Client: An arginine in a loop of the target, a HIT family protein, stands out at this site: it meets a leucine and two acidic side chains from my 63-residue minibinder.

The target sequence is: MPSVFTKIMNKELPGHFVWEDKDCIAILSINPIQTGHALVIPRVEVDHWLDVPPQLAAHLFLVAQKIGHAQKAAFRSPRVGLIIAGEEVPHTHLHVIPMFNIADLNFAHAKTSIPPTDLAATAQLLQSHLSSTS

The starting binder sequence is: GFDVEKYSDEEILVLYAERKYRLLQDLVYAFGRGDKAAHERALDLAEENHREEVAFRREYLGQ

Backbone model:
Amino acid sequence: MPSVFTKIMNKELPGHFVWEDKDCIAILSINPIQTGHALVIPRVEVDHWLDVPPQLAAHLFLVAQKIGHAQKAAFRSPRVGLIIAGEEVPHTHLHVIPMFNIADLNFAHAKTSIPPTDLAATAQLLQSHLSSTS
Amino acid sequence: GFDVEKYSDEEILVLYAERKYRLLQDLVYAFGRGDKAAHERALDLAEENHREEVAFRREYLGQ
């Protein structure tokens, strides 16, 4: 069965996109640890990130960096955290999270029941920082 | 800052975290409705809240 991320990429399930290209997407987490928490996800359904082809893995890192720059601009967080865990969904995804302190990288602090309109507004803000480079 | 005589150190950290979340939500909503002045105020307040928390951690928690 395709992963939940593959279903989102195929528009079979809703998602809050902030980036799309031929190799990957970035969407907002619906259980964010911190406002702006994004997931960078390869279109290829590979379970463990160590098994992602090297060229694709490098591309995911570059996209994560672009998302991180937008997060710093949008929220003025002092840092951006990067986590690859992958235990709950067997599809590689990079967590890119605005970080004010280390608690913003603790999954125990993940929020639930975020209204879709809040996620949509956050996505629009991040999109504005990804498209405003002129 | 929060009253250190009224709240424990742990309670103050929670209060800073809760205020941070509210201010970031204010920021996102101000952007969404096109209110540039409210957007900038929320951003400035979020930065100040962070600086206050850092100062609190340094002074009272040795961090």

How do they fit together?

Consultant: That is target Arg76. The binder's second helix lies against it and reaches Pro78, Phe100 and Asn101. The first helix touches Thr35, Phe75, Phe100, Lys111 and the target's helical stretch from Asp118 to Ser128. All structures and outcomes here are computed predictions, and none is a measurement. Each candidate is built on the best design so far, the template, and compared with it.

Client: What does L24Q do in the first helix?

Consultant: Predicted binding is stronger, and this candidate becomes the template. The leucine rests against target Thr35 and Phe100. Glutamine keeps the Thr35 contact and hydrogen-bonds to both Gln34 and Thr35, which suggests that an amide suits this polar loop. Elsewhere, binder Val28 gains contact with target Phe75, while binder Tyr29 lets go of Asp118.

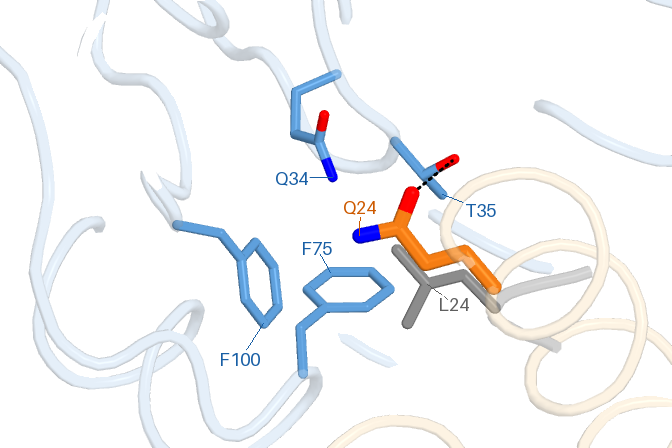
L24Q is shown with the old side chain in gray, the new one in orange, and target Gln34, Thr35, Phe75 and Phe100 in blue. Each close-up shows one of several predicted models, with close polar atoms joined by dashes; only those that persist from model to model count as bonds in the text.

Client: And E53R, in the second helix?

Consultant: The predicted effect is negative, so Glu53 stays. Glutamate hydrogen-bonds to target Asn101, whereas arginine only leans on it, perhaps because its side chain cannot accept a hydrogen bond. Binder Gln24 also loses both of its hydrogen bonds.

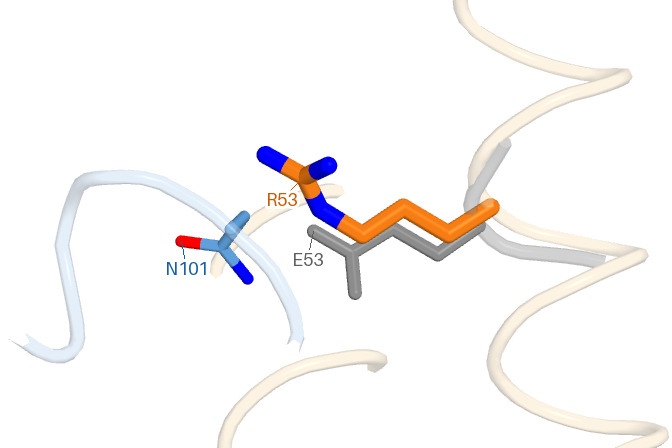
E53R is shown beside target Asn101.

Client: How does Y29R fare?

Consultant: It gives a far better predicted binder and is carried forward. In the template, this first-helix tyrosine has no lasting contact with the target. Arginine lies against target Asp118 and forms a salt bridge with it, and that charge pairing is the likely source of the gain. Binder His39 also picks up target Leu125, while binder Val28 loses Ala121.

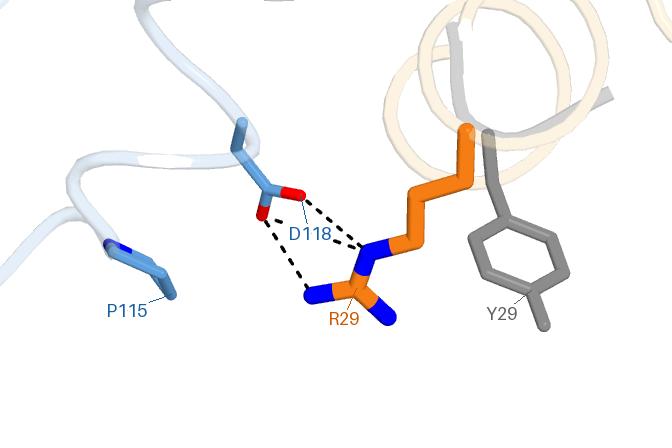
Y29R is shown with target Pro115 and Asp118.

Client: What about K20Q+L27V, both in the first helix?

Consultant: The pair is predicted to be advantageous and joins the template. Gln20 keeps the lysine's contact with target Phe100 but gives up its hydrogen bond to Gln34 and salt bridge to Asp104. Val27 loses the leucine's contact with target Phe75 and only grazes Ala74 and Leu125. Meanwhile, binder Gln24 trades its hydrogen bonds for one to the backbone of Phe75, and settles against Phe75 and Phe100. That rearrangement may outweigh the losses, but neither change can be credited alone.

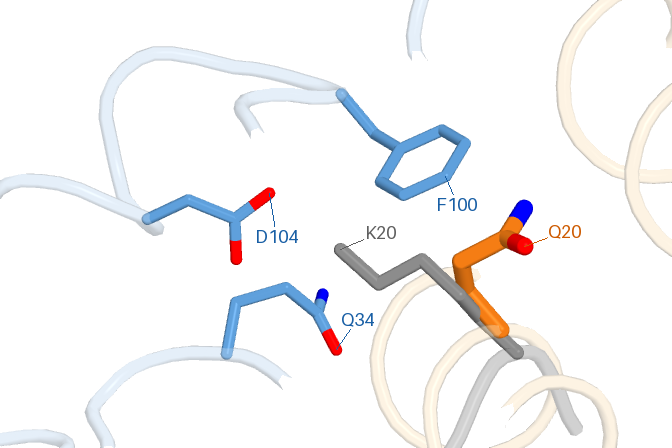
K20Q is shown with target Gln34, Phe100 and Asp104.

Client: What happens with D44S?

Consultant: It is predicted to be tolerated, with no gain, so the template keeps Asp44. Serine loses the salt bridge from this second-helix position to target Arg76. Binder Glu47 still pairs with that arginine, which may make the bridge dispensable.

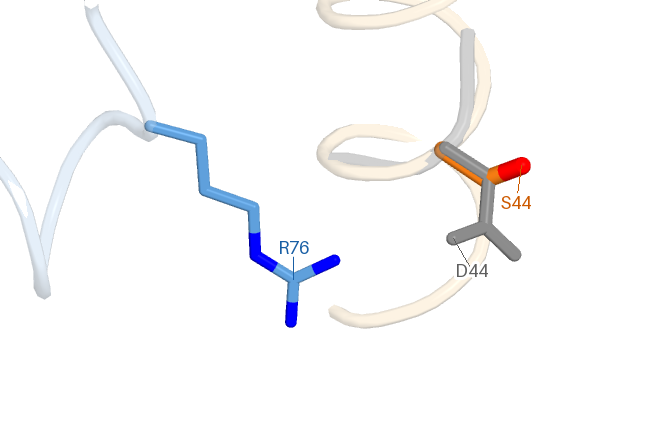
D44S is shown beside target Arg76.

Client: And R29V?

Consultant: Predicted binding is weaker, and Arg29 stays. Valine is short and uncharged, so a salt bridge and close packing with target Asp118 give way to a glancing contact.

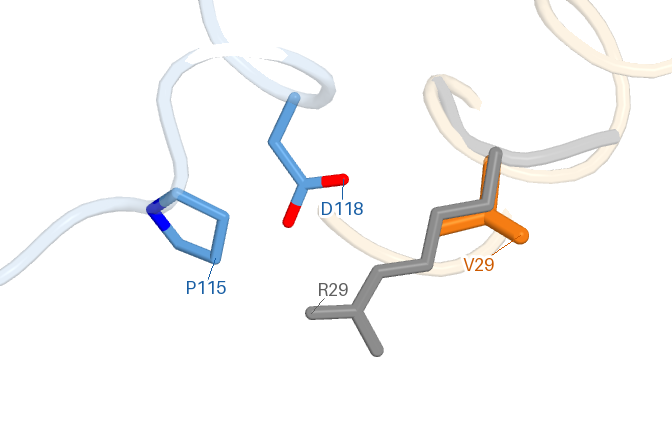
R29V is shown with target Pro115 and Asp118.

Client: How does Q20L+F31L compare?

Consultant: This candidate is a far poorer predicted binder and is set aside. Leu20 still touches target Phe100. Further along the first helix, Phe31 covers target Gln124 and Leu125, but leucine reaches only Leu125. Binder Gln24 also loses its bond to the Phe75 backbone and its contact with Phe100. Any of these losses could matter, and the blame cannot be divided between the two changes.

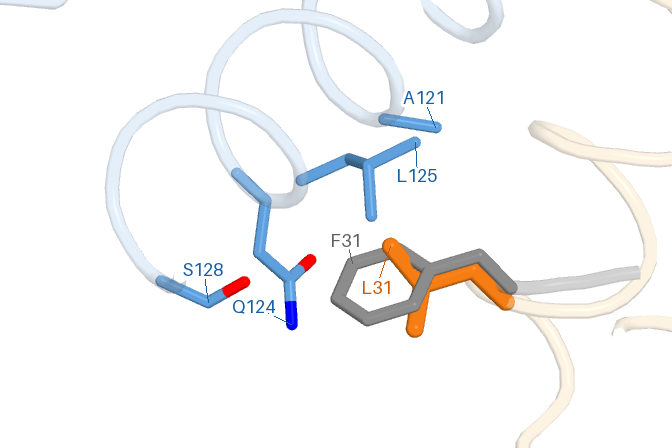
F31L is shown with target Ala121, Gln124, Leu125 and Ser128.

Client: What comes of Y21D+V28F in the first helix?

Consultant: Together they are predicted to be damaging, and neither is kept. Asp21 replaces the tyrosine's packing against target Lys111 with a salt bridge. Phe28 keeps the valine's contacts with target Asp118, Ala121 and Thr122 and adds Thr35. However, binder Gln24 no longer nestles against Phe75 and Phe100, nor binder Arg29 against Asp118. The bulky ring may displace its neighbours, though the aspartate could also contribute.

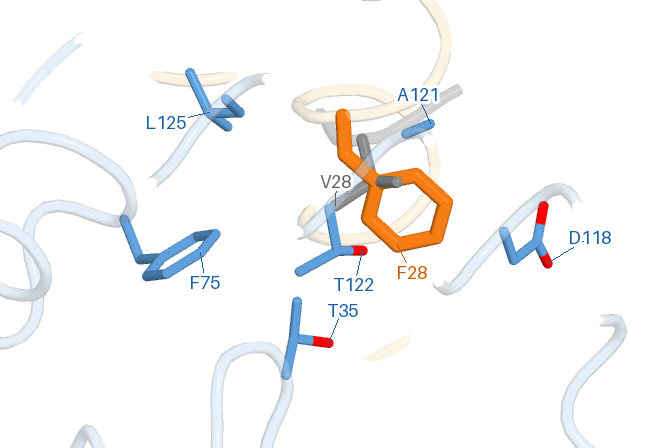
V28F is shown among target Thr35, Phe75, Asp118, Ala121, Thr122 and Leu125.

Client: What does R29N do?

Consultant: Its predicted effect is negative, so the template is unchanged. Asparagine hardly reaches target Asp118, and the salt bridge is gone. Polarity alone seems no substitute for arginine's length and positive charge.

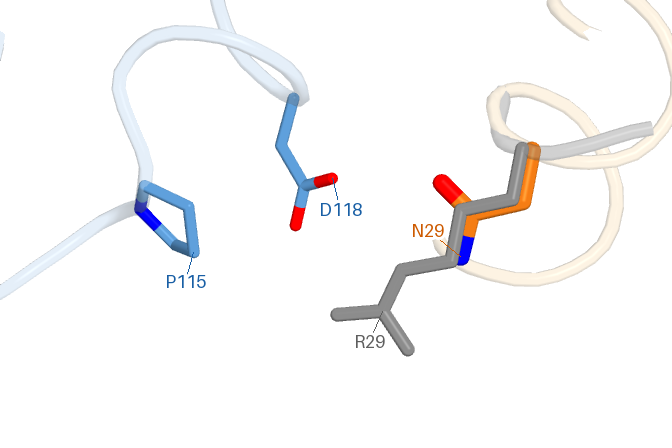
R29N is shown with target Pro115 and Asp118.

Client: And Q24R?

Consultant: Predicted binding is much weaker, and Gln24 stays. Arginine still touches target Thr35, Phe75 and Phe100, and adds packing and a hydrogen bond with Gln34, but it loses the bond to the Phe75 backbone. A long, charged side chain probably fits this partly nonpolar spot less well than a neutral amide, despite the extra contact.

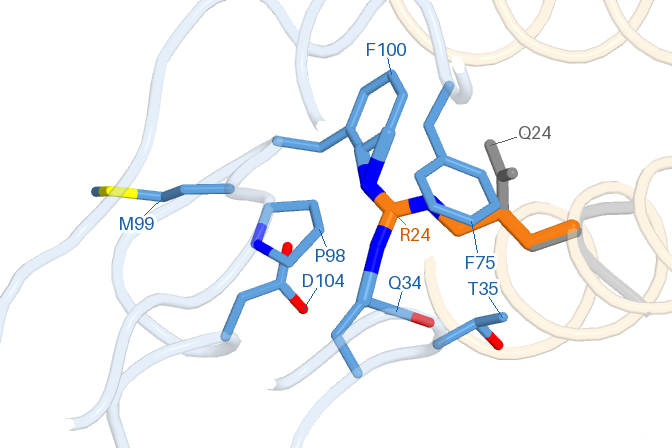
Q24R is shown among target residues including Gln34, Thr35, Phe75 and Phe100.

Client: What about E59K?

Consultant: The predicted effect is neutral, and the change is not adopted. Neither side chain engages the target from this position late in the second helix, which probably explains why reversing the charge matters so little.

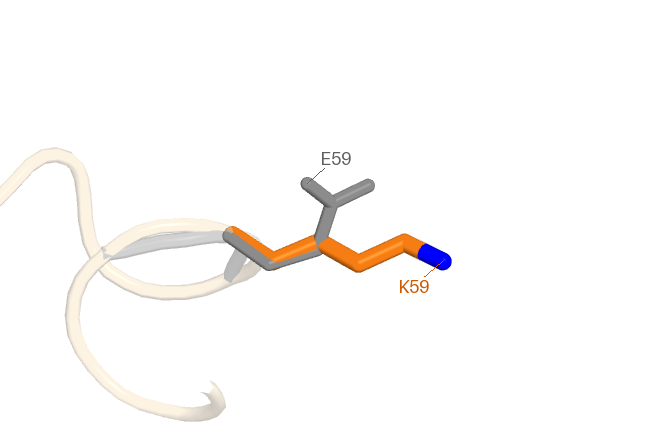
E59K is shown with no target residue near enough to draw.

Client: How does L43F fare?

Consultant: It is predicted to be very damaging, so Leu43 remains. From the second helix, leucine fits against target Phe75 and Arg76. Phenylalanine touches both and adds Ala74, but binder Asp44 loses its salt bridge to Arg76 and binder Glu47 loses its packing there. The ring may crowd the arginine's surroundings. The lost bridge alone is an unlikely explanation, since D44S is tolerated.

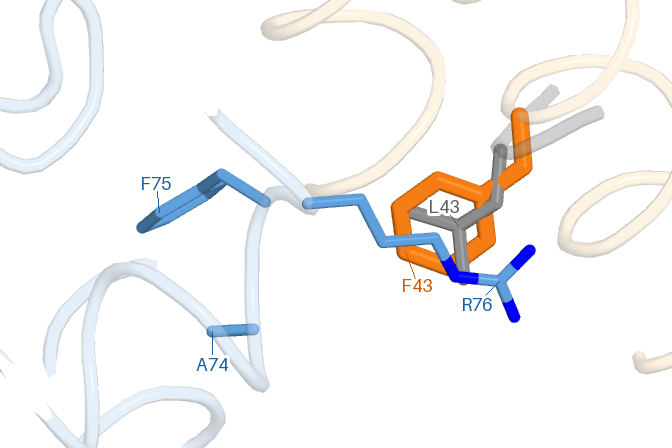
L43F is shown with target Ala74, Phe75 and Arg76.

Client: What happens with F31M?

Consultant: The candidate is a poorer predicted binder, and Phe31 stays. Methionine touches the same target residues, Gln124 and Leu125, so the contacts do not explain the result. A rigid, flat ring may simply cover this helix better than a flexible chain.

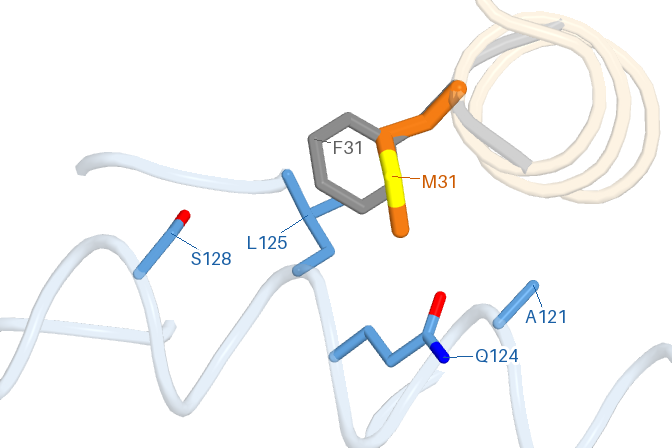
F31M is shown with target Ala121, Gln124, Leu125 and Ser128.

Client: And V28L?

Consultant: Predicted binding is weaker, so the template keeps Val28. Although larger, leucine loses target Thr122 while retaining Asp118 and Ala121, and binder Arg29 loses its packing against Asp118. The candidate carrying Phe28 loses that packing too, which suggests that bulk here disturbs the neighbouring arginine.

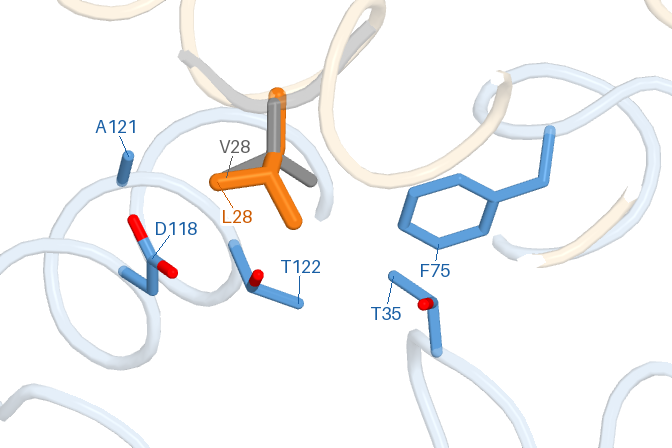
V28L is shown with target Thr35, Phe75, Asp118, Ala121 and Thr122.

Client: What does Y21F do?

Consultant: It is predicted to be tolerated but brings no advantage, so Tyr21 stays. Both rings lie against target Lys111, and the tyrosine's hydroxyl appears to add little.

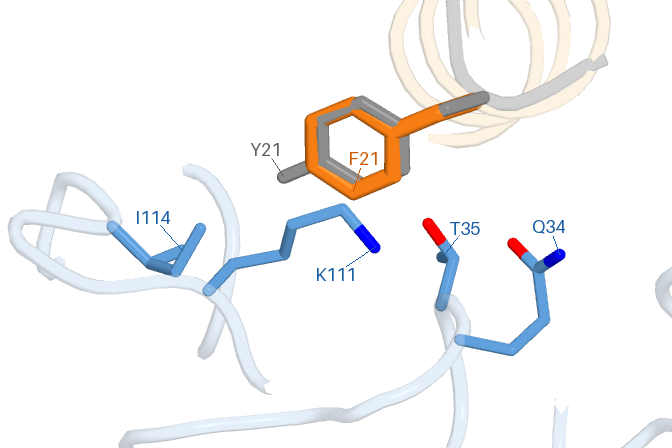
Y21F is shown with target Gln34, Thr35, Lys111 and Ile114.

Client: What about R57K?

Consultant: Predicted binding is about the same, and Arg57 is retained. Either side chain only brushes target Asn101 from the second helix, and the positive charge is preserved.

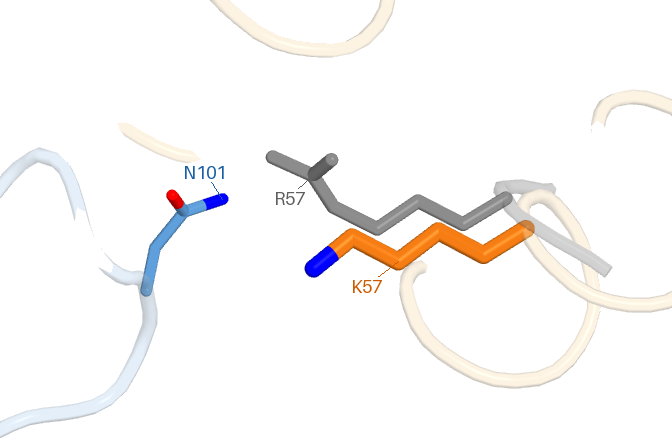
R57K is shown beside target Asn101.

Client: How does Q20M compare?

Consultant: The predicted effect is neutral, so Gln20 stays. Methionine rests on target Phe100 as glutamine does. Binder Gln24 loses its own contact with Phe100, while binder Val28 gains Phe75 and binder Arg57 gains Asn101, and these shifts may offset one another.

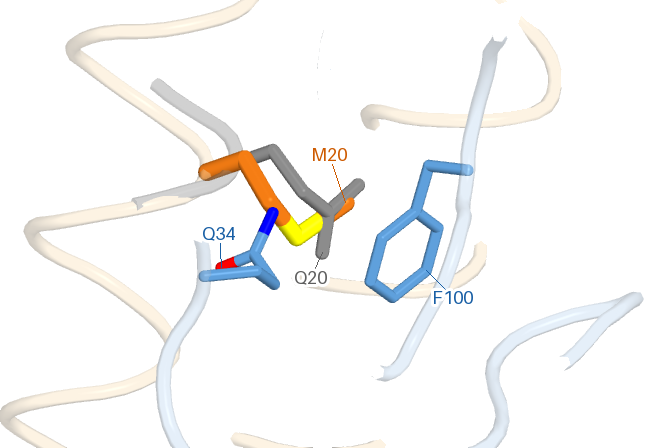
Q20M is shown with target Gln34 and Phe100.

Client: Which design comes out best overall?

Consultant: The template carrying K20Q+L24Q+L27V+Y29R. It is a far better predicted binder than the starting design, and its interface is modelled with confidence.

Its sequence is: GFDVEKYSDEEILVLYAERQYRLQQDVVRAFGRGDKAAHERALDLAEENHREEVAFRREYLGQ

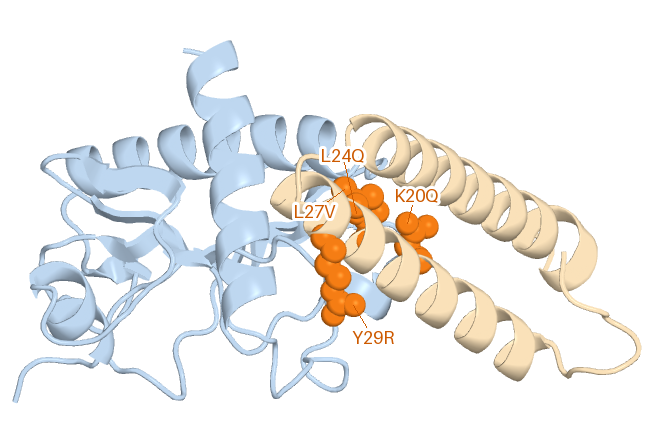
The whole final complex is shown with the target in pale blue, the binder in pale orange, and the side chains that differ from the start as orange spheres.

Client: So what does this target want from a binder?

Consultant: On the binder's first helix, the predictions favor arginine at 29, long enough to pair with target Asp118, and glutamine at 24, whose neutral amide can bond to the target's Phe75 backbone. They also favor a compact valine at 28 against target Ala121 and Thr122, and phenylalanine at 31 across Gln124 and Leu125. Glutamine at 20 and valine at 27 are supported as a pair, with methionine an equal alternative at 20. Either tyrosine or phenylalanine serves at 21.

On the second helix, they favor leucine at 43 against target Phe75 and Arg76, and glutamate at 53 to bond with Asn101. Binder Glu40, Asp44 and Glu47 all form salt bridges with Arg76 in the best design, although serine is tolerated at 44. The peripheral positions 57 and 59 both accept lysine.

The predictions argue against extra bulk at binder positions 28 and 43, arginine at 24 or 53, short uncharged side chains at 29, and giving up the ring at 31.